Designing a minibinder for a bacterial alpha/beta fold hydrolase

How does a small protein cover a greasy patch without stranding the polar groups around it? This site on a bacterial alpha/beta fold hydrolase mixes aromatic rings and aliphatic side chains with hydroxyls, charges and exposed backbone. Burying the hydrocarbon is generally favourable, but a polar group stripped of water needs a new partner.

Target sequence: MTAYTIPGMHVREHVADVPLDWAEPGGESITVFARELVDPTRKDDDLPCLLYLQGGPGGKGPRPLGPSGWVGQALKTHRVILLDQRGTGRSSRVDGRLMSRFETAEQGAAYLSCFRADSIVADAEHLRKTVFGGGRWSTLGQSYGGFLTLTYLSQAPEGLSACYVTGGLAGLEADATEVYRRTYPRVEAKNRSSTAATRTTWRPWRRWPTAWPRATCCCPTATR

Starting binder, 64 residues: SIIKLTEEQLIRLERLFLKFEGKGDPDNMSPEERQEFLEEIMEIMGDNFSEEVIEIIMKIFGLS

Predicted complex (target, then binder):
């Protein structure tokens, strides 16, 4: 683990081994890389984690140079986790030489299927459990990262405390403490206790600063 | 929770997202292309979906 501090931001770099194919965990391994960002004055505090799921697909995690924008807001209350999704950045890439050795298109397709959303979510769950203390974490998903959030909710919702989703607006800020949601018929009867819970206080995601993700519905143990 | 998609729905939505990503910025997409993607989304989701889930999916695709 490599760590360093810049003004307003302490950074820890993490590398972990994961299976290439989560269905065959004893088989070939690859590496995944994540950056942990935290307020330097709180680097030893027991803070909740916020996992950022970047758009792309095929894009690495962002590399902020300081605590500005949504990162600055999130750091007031969270550790921010920036995952290089498998196949990207400092995580193991798709090996083109290995692709050329497959005898059939079917073998190649099976290899490439290991770099899809379900495996990315499995990597995140592995990191949550083995690197980040095993507590539930929140997610902020932008574009493709929103789709990863849906995959996470379907595949391993027990790892999640809250999810926030934004569309193709890379600069859309999610303030983890300022959450709005749109009221729908099945939610209307129950949504009174956790947040600004009336129909008039919830807005769908649109553009920053007027947008709000509909993500609070994703907490598997959260009730109202 | 409210949202749980089947493995088949997730695979089909991911494939659709990759097709959409190849089109570039949503603002460059013709009205016909936008309608085609919306129709494919609705087909994948089927009849038993809430307006909330559809709005989330449309936002992910940059369609709302």
């Amino acid at each position: 683990m490599t760590a360093y501090t810049i003004p307003g931001m302490h950074v820890r770099e993490h590398v972990a081994d994961v299976p290439l194919d989560w269905a065959e965990p004893g088989g070939e391994s690859i590496t995944v890389f994540a950056r942990e960002l935290v307020d330097p004055t709180r680097k030893d505090d027991d803070l909740p984690c916020l996992l950022y799921l970047q758009g792309g697909p095929g894009g690495k995690g962002p590399r902020p140079l300081g605590p500005s924008g949504w990162v600055g807001q999130a750091l007031k209350t969270h550790r921010v986790i920036l995952l290089d999704q498998r196949g990207t950045g400092r995580s193991s890439r798709v090996d083109g030489r290995l692709m050329s050795r497959f005898e059939t298109a079917e073998q190649g397709a099976a290899y490439l299927s290991c770099f899809r959303a379900d495996s990315i979510v499995a990597d995140a769950e592995h990191l949550r459990k083995t690197v980040f203390g095993g507590g539930r974490w929140s997610t902020l998903g932008q574009s493709y990262g929103g789709f990863l959030t849906l995959t996470y909710l379907s595949q391993a919702p027990e790892g999640l405390s809250a999810c926030y989703v934004t569309g193709g607006l890379a600069g859309l800020e999610a303030d983890a403490t300022e959450v709005y949601r749109r009221t729908y018929p099945r939610v209307e009867a129950k949504n009174r206790s956790s947040t600004a819970a009336t129909r008039t206080t919830w807005r769908p995601w649109r553009r920053w600063p007027t947008a709000w993700p509909r993500a609070t519905c994703c907490c598997p143990t959260a009730t109202r | 929770s409210i949202i749980k998609l089947t493995e088949e729905q997730l695979i089909r939505l991911e494939r659709l997202f990759l097709k959409f990503e190849g089109k570039g910025d949503p603002d460059n997409m013709s009205p016909e292309e936008r309608q085609e993607f919306l129709e494919e989304i609705m087909e994948i989701m089927g009849d038993n979906f809430s307006e909330e889930v559809i709005e989330i999916i449309m936002k992910i695709f940059g369609l709302s």

The structures and binding effects described here, however reasonable, are computed rather than measured. The binder meets the target with its N-terminal loop and helices 1 and 3. Each variant is made from, and compared with, the running best, initially the starting design. Substitutions are always in the binder, and carry forward only when a variant becomes the running best.

1. Problem: Binder Ile2, in the loop, has no steady partner, while Leu10 in helix 1 rests against target Phe147 and Thr151. If we swap in I2E and L10I, does the binder hold on any differently? Solution: Yes, it is predicted to lose much of its hold. No reliable binding arrangement emerges. Isoleucine branches closer to the backbone than leucine and may fit poorly, though the added charge could also be responsible.

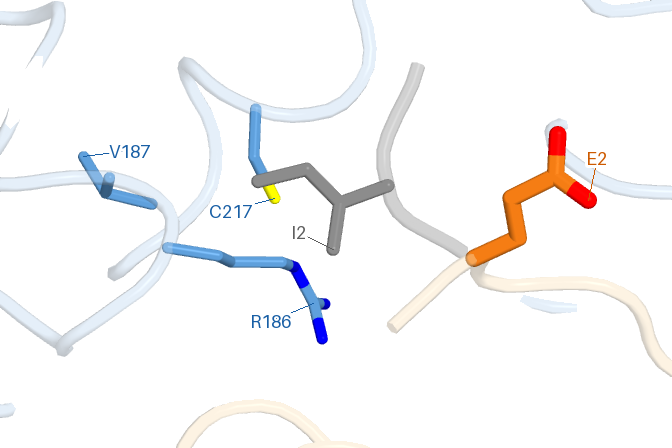
I2E is overlaid on the earlier pose near target Arg186, Val187 and Cys217, with the old side chain gray, the new one orange and target residues blue. Each close-up shows one of several predicted models, with close polar atoms joined by dashes; some don't hold up in repeat predictions, and the text doesn't count them.

2. Problem: In helix 1, binder Glu14 touches target Arg116 and Phe147 and hydrogen-bonds to Tyr144 and the Ala117 backbone. Binder Phe17 lies against target Pro57, Ser143 and Tyr144. Is E14A with F17W favourable or unfavourable for binding? Solution: Strongly unfavourable, as modelled. The binder cannot be placed with confidence. Alanine cannot make those side-chain hydrogen bonds, and tryptophan may crowd its neighbours.

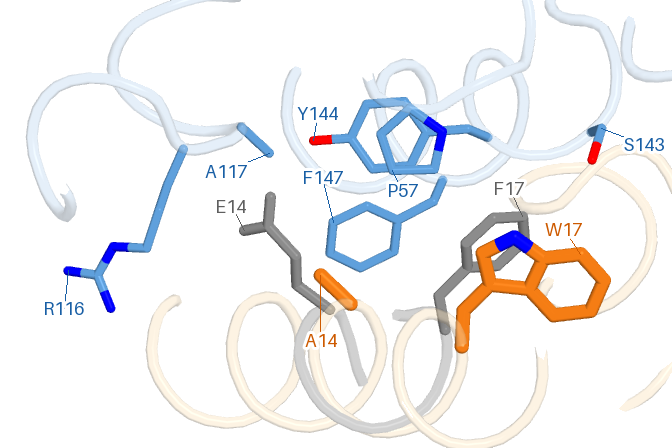
E14A and F17W are overlaid on the earlier pose by target Pro57, Arg116 and Tyr144.

3. Problem: Binder Lys4 and Leu5 hydrogen-bond to target Ser154, and Leu5 also contacts target Leu150. In helix 3, binder Lys59 grazes target Gly167 and Gly168. What do K4Q, L5S and K59Q do to affinity? Solution: Predicted affinity decreases sharply. No clear complex forms in the model. Serine's inability to cover target Leu150 as leucine does is one possible cause.

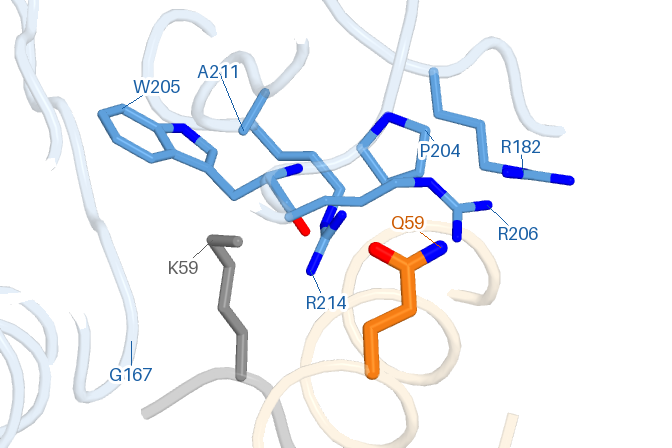
K59Q is overlaid on the earlier pose near target Gly167, Arg182 and Trp205.

4. Problem: Binder Glu14 bonds to target Ala117 and Tyr144, whereas binder Lys59 hardly reaches the surface. Do E14Y and K59N make the binder stickier? Solution: No, it is predicted to be far less sticky. Its placement becomes uncertain, perhaps because a bulky phenol cannot reproduce a carboxylate's hydrogen-bond geometry.

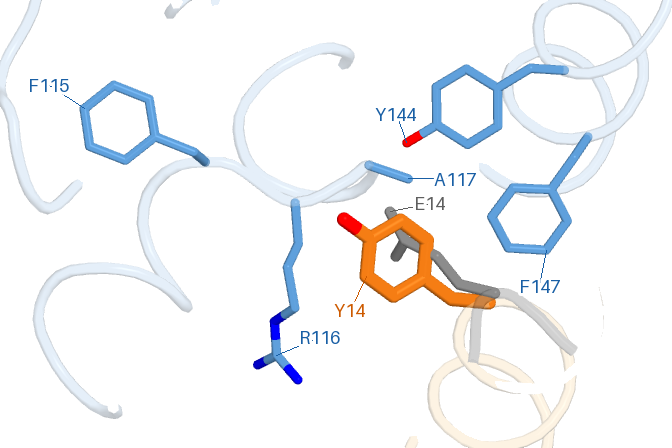
E14Y is overlaid on the earlier pose among target Phe115, Arg116 and Tyr144.

5. Problem: Besides the hydrogen bonds of Glu14, the binder has a salt bridge from Glu55 in helix 3 to target Arg182. Would E14D and E55Q compromise its hold? Solution: Yes, severely, by prediction. No dependable pose remains. Aspartate shortens the reach and glutamine removes a charge, and either might matter in this setting.

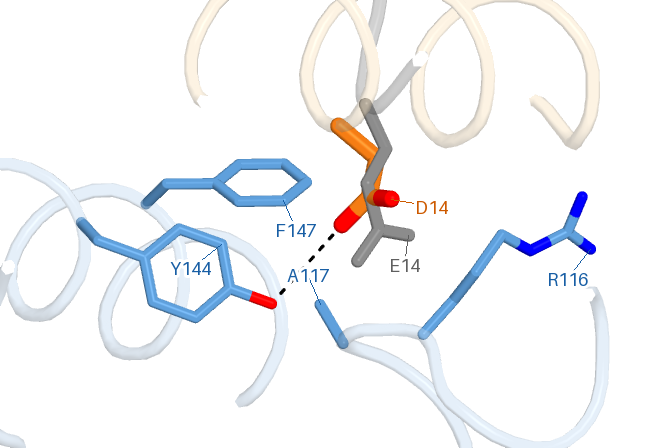
E14D is shown with target Arg116, Ala117, Tyr144 and Phe147.

6. Problem: Binder Leu10 covers target Phe147 and Thr151, and binder Lys59 skims two target glycines. With L10Y and K59F, does the hold change? Solution: Yes, the computed hold weakens. The binder adopts a different pose. Its Tyr10 hydrogen-bonds to target Ala117 and Asp118, while its Phe59 meets target Cys163, Tyr164, Val165 and Trp205. These new contacts apparently do not make up for leaving the original arrangement.

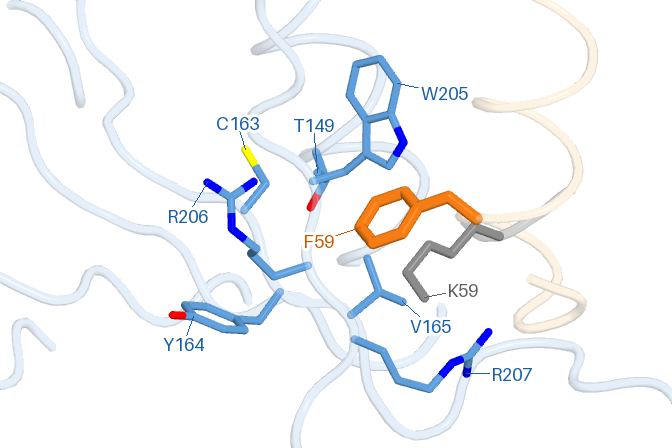
K59F is shown near target Tyr164, Val165 and Trp205, with the old binder overlaid on the new pose.

7. Problem: Binder Ile3 nestles against target Leu150 and Leu153, while binder Glu14 and Phe17 share target Tyr144. Are I3W, E14W and F17L together favourable or unfavourable? Solution: Very unfavourable in the prediction. The model finds no convincing fit. Two large indoles, a missing carboxylate and a lost phenyl ring offer several explanations that cannot be separated.

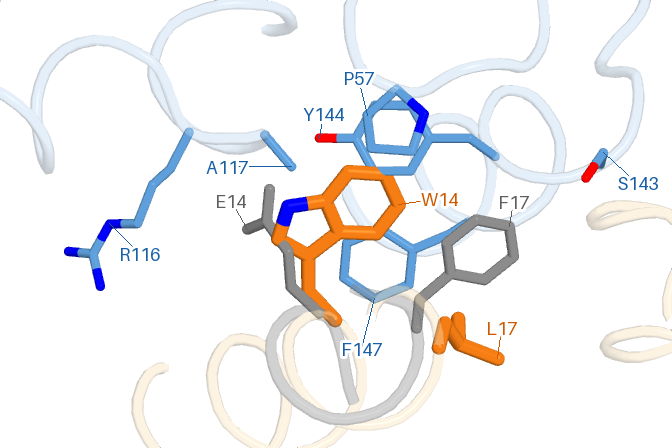
E14W and F17L are overlaid on the earlier pose by target Pro57, Tyr144 and Phe147.

8. Problem: Binder Glu55 pairs with target Arg182, and binder Ile56 brushes target Leu150. How do E55R and I56P affect affinity? Solution: Computed affinity falls steeply. The pose is unresolved. Arginine may repel the former salt-bridge partner, and proline, lacking a backbone NH, may disrupt helix 3.

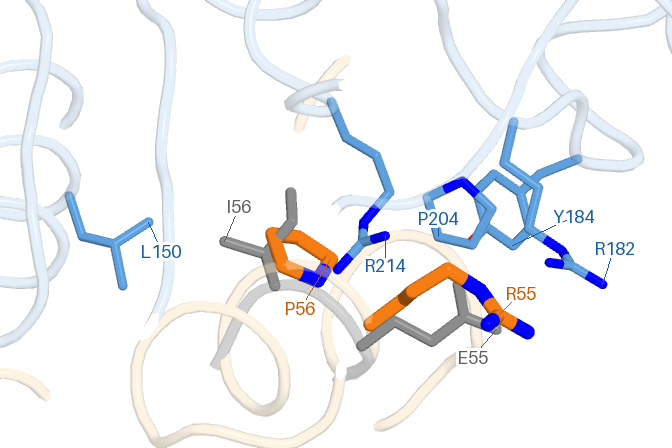
I56P and E55R are overlaid on the earlier pose near target Leu150 and Arg182.

9. Problem: Binder Glu14 bonds to target Ala117 and Tyr144, and two turns along, binder Glu21 leans on target Pro57. Do E14Y and E21V make the binder stickier? Solution: No, it is expected to be much less sticky. Again there is no trustworthy placement. Tyrosine at 14, shared with variant 4, is a suspect, although valine is also a poor helix former.

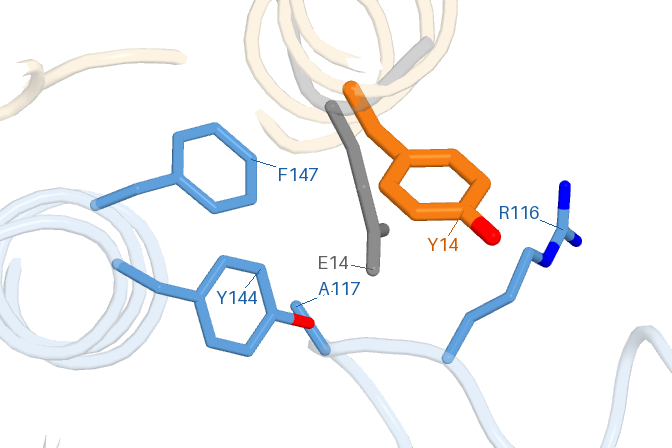
E14Y is overlaid on the earlier pose beside target Arg116, Ala117 and Tyr144.

10. Problem: Binder Lys4 bonds to the backbone of target Ser154, binder Leu10 touches target Phe147, and the binder's terminal Ser64 has no regular partner. Would K4L, L10W and S64Y compromise the hold? Solution: Yes, the modelled hold suffers greatly. No settled complex emerges. Tryptophan may be too large for the leucine's space, and changing the lysine may disturb the loop.

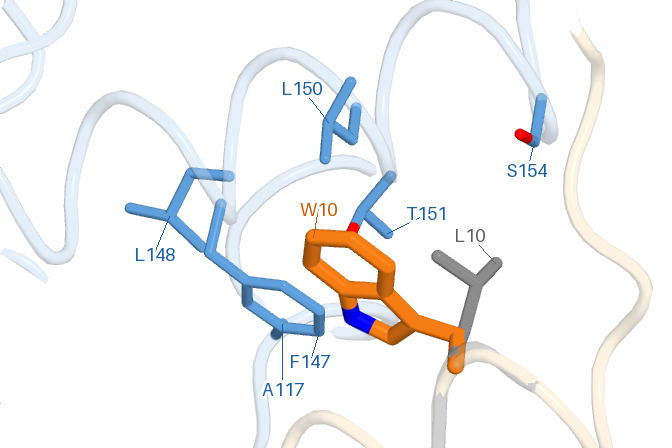
L10W is overlaid on the earlier pose among target Phe147, Leu150 and Thr151.

11. Problem: Binder Glu21 contacts target Pro57, while binder Val53 in helix 3 makes no lasting contact. If we swap in E21A and V53I, does the binder hold on differently? Solution: Yes, it is predicted to hold on far better, and this becomes the running best. The pose shifts: binder Ala21 just grazes target Gly56 and Pro57, binder Ile53 stays off the interface, and binder Ile56 gains target Val179. Alanine may spare the cost of desolvating a charge, and both substitutions may steady their helices, but neither earns the credit alone.

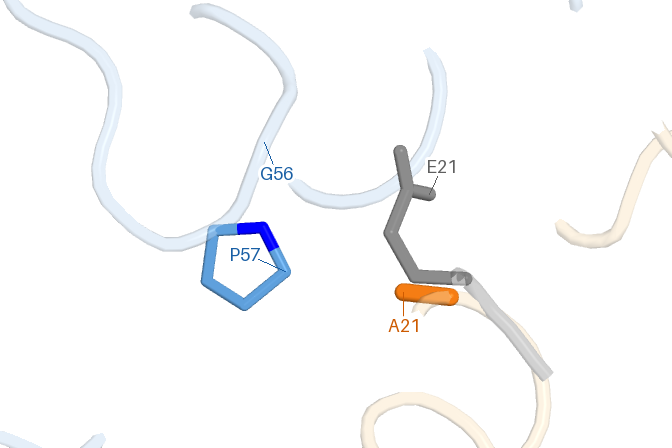
E21A is shown beside target Gly56 and Pro57.

12. Problem: In the new running best, Glu14 keeps its bonds to target Ala117 and Tyr144, binder Glu55 now lies against target Trp205, and binder Asp27, in a loop, has no steady contact. Are E14D, D27E and E55Q favourable or unfavourable? Solution: Favourable, by prediction, and all three join the running best. Binder Asp14 retains both hydrogen bonds and adds a salt bridge to target Arg116, while binder Gln55 meets target Trp202. Binder Phe17, Lys59 and Ile60 gain contacts with target Phe147, Asp175 and Ser143 respectively, although binder Phe17 and Leu18 leave target Pro57. Two of these substitutions fare badly in variant 5. Perhaps the shifted pose now suits the shorter acid, though D27E may also contribute.

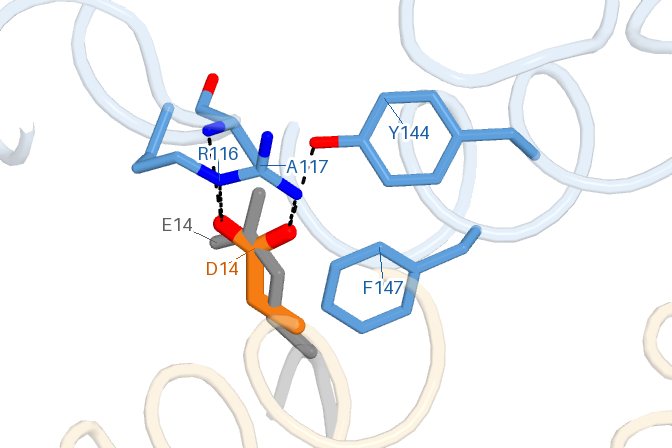
E14D is shown among target Arg116, Ala117, Tyr144 and Phe147.

13. Problem: Binder Phe17 and Ile60 both press against target Ser143 and Phe147, and the isoleucine also reaches target Gly146 and Val165. What is the effect of F17V and I60V on affinity? Solution: Expected affinity drops greatly. No credible pose is found. Shrinking both side chains probably leaves the centre of the interface underfilled.

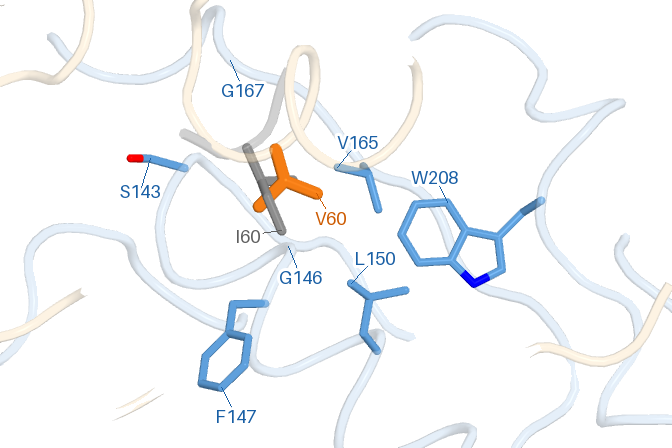
I60V is shown with target Ser143, Gly146, Phe147 and Val165.

14. Problem: Binder Ile3 touches target Leu150, and binder Ile56 sits against target Val179 and Trp202. Do I3L and I56M make the binder stickier? Solution: No, far less sticky in the model. Binder Leu3 keeps its partner, while Met56 exchanges target Val179 for Leu150 and Tyr180. The pose moves, and binder Lys59 loses its hydrogen bond to target Asp175. Shape seems to matter even when hydrophobicity is conserved.

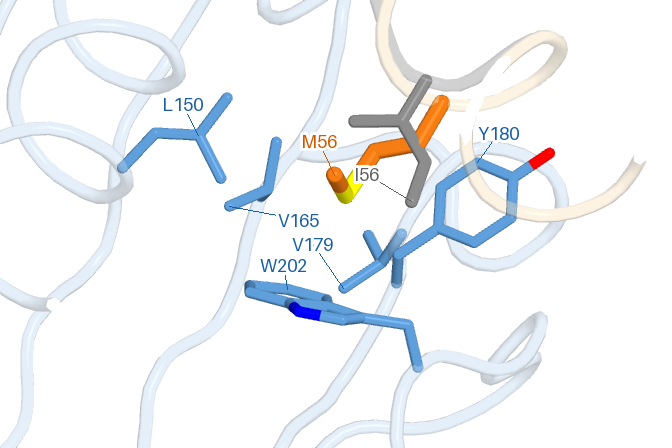
I56M is shown with target Leu150, Val179, Tyr180 and Trp202.

15. Problem: Binder Leu18 contacts target Arg116, binder Ile56 covers target Val179 and Trp202, and binder Lys59 hydrogen-bonds to target Thr177 and the Asp175 backbone. Would L18M, I56M and K59E compromise the hold? Solution: Yes, a large loss is predicted. In a shifted pose, binder Met18 adds target Pro57, but Met56 loses target Val179 and Glu59 merely skims target Gly167. Glutamate cannot donate lysine's hydrogen bonds and may be repelled by target Asp175.

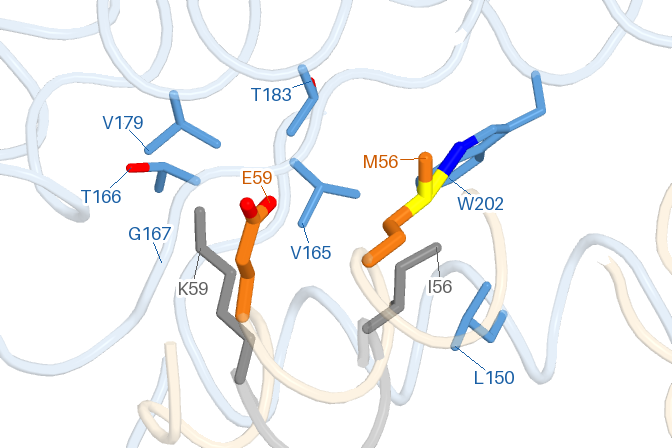
K59E and I56M are shown near target Thr166, Gly167, Val179 and Trp202.

16. Problem: Binder Leu10 still rests on target Phe147 and Thr151, while binder Lys23 in helix 1 and Ile54 in helix 3 lack steady partners. Do L10I, K23E and I54R change the hold? Solution: Yes, the predicted hold loosens. The binder shifts, bringing its Ile10 against target Asp118. Target Arg116 now pairs with binder Glu7 instead of Asp14, and binder Ile60 loses its backbone bond to target Ser143. Altered branching at 10 could be responsible, as could the charge changes.

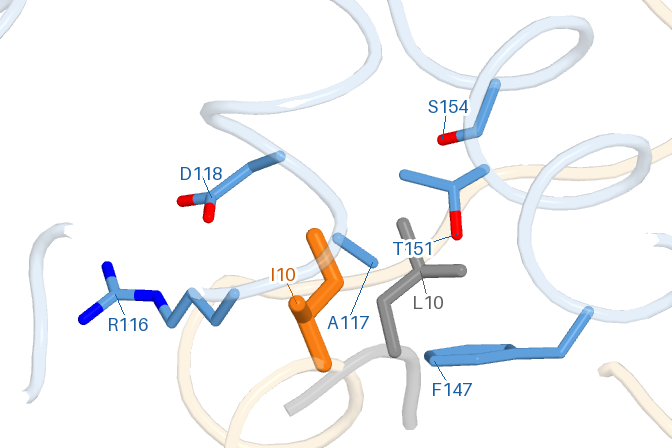
L10I is shown with target Arg116, Asp118, Phe147 and Thr151.

17. Problem: Binder Leu5 covers target Leu150 and bonds through its backbone to target Ser154, while binder Gln55 touches target Trp202. Are L5M and Q55L favourable or unfavourable? Solution: Markedly unfavourable, as computed. The binder has no well-defined position, so there are no new contacts to explain why. Flexible methionine may anchor the loop less well.

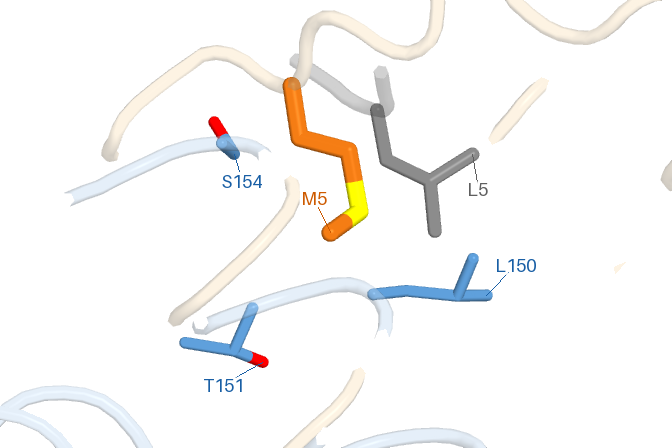
L5M is shown beside target Leu150, Thr151 and Ser154.

18. Problem: Binder Ile56 lies on target Val179 and Trp202, and binder Ile57 only brushes target Leu150. How do I56L and I57A affect affinity? Solution: Modelled affinity decreases greatly. The pose shifts, binder Leu56 trades target Val179 for Cys218, and binder Asp14 loses its bonds to target Arg116 and Ala117. Repacking helix 3 seems able to unsettle helix 1.

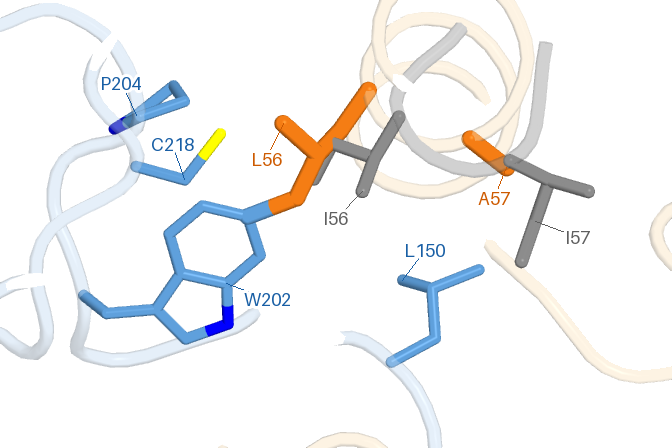
I56L and I57A are shown near target Leu150, Trp202 and Cys218, with the old binder overlaid on the new pose.

The best design overall is variant 12. It carries E14D, E21A, D27E, V53I and E55Q, and is predicted to bind far better than the start, with a confidently modelled interface.

Final sequence: SIIKLTEEQLIRLDRLFLKFAGKGDPENMSPEERQEFLEEIMEIMGDNFSEEIIQIIMKIFGLS

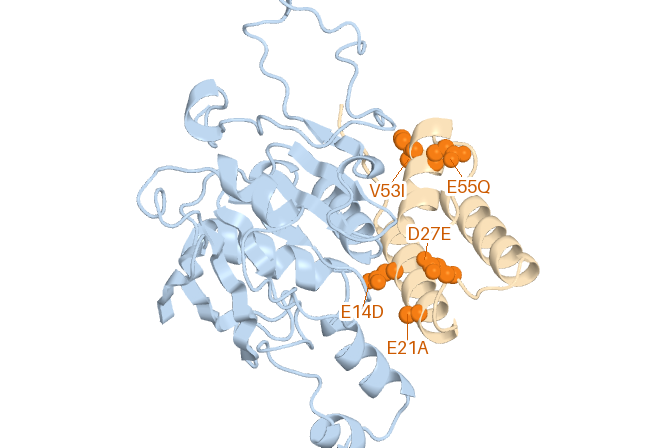
The whole final complex is shown with the target pale blue, the binder pale orange and side chains that differ from the start as orange spheres.

What, then, does this target want? The predictions favour a closely fitted hydrophobic centre, with binder Leu10, Leu13, Phe17 and Ile60 around target Phe147. Beside it, binder Ile3 and Leu5 cover target Leu150, and the loop hydrogen-bonds to target Ser154. They favour an acid at binder position 14, facing target Arg116, Ala117 and Tyr144: glutamate in the starting pose, aspartate in the final one. Along helix 3, they favour isoleucine at 56 against target Val179 and Trp202, and lysine at 59 donating hydrogen bonds to target Asp175 and Thr177. Small Ala21, Ile53 and neutral Gln55 in the binder are supported only as parts of combinations.

The predictions argue against removing the acid at 14, shrinking the central side chains, or placing proline at 56 or an acid at 59. Even mild hydrophobic exchanges at 3, 5, 10 and 56 accompany computed losses. Because every variant combines substitutions, these preferences are inferences, and each is best judged in the pose where it has to work.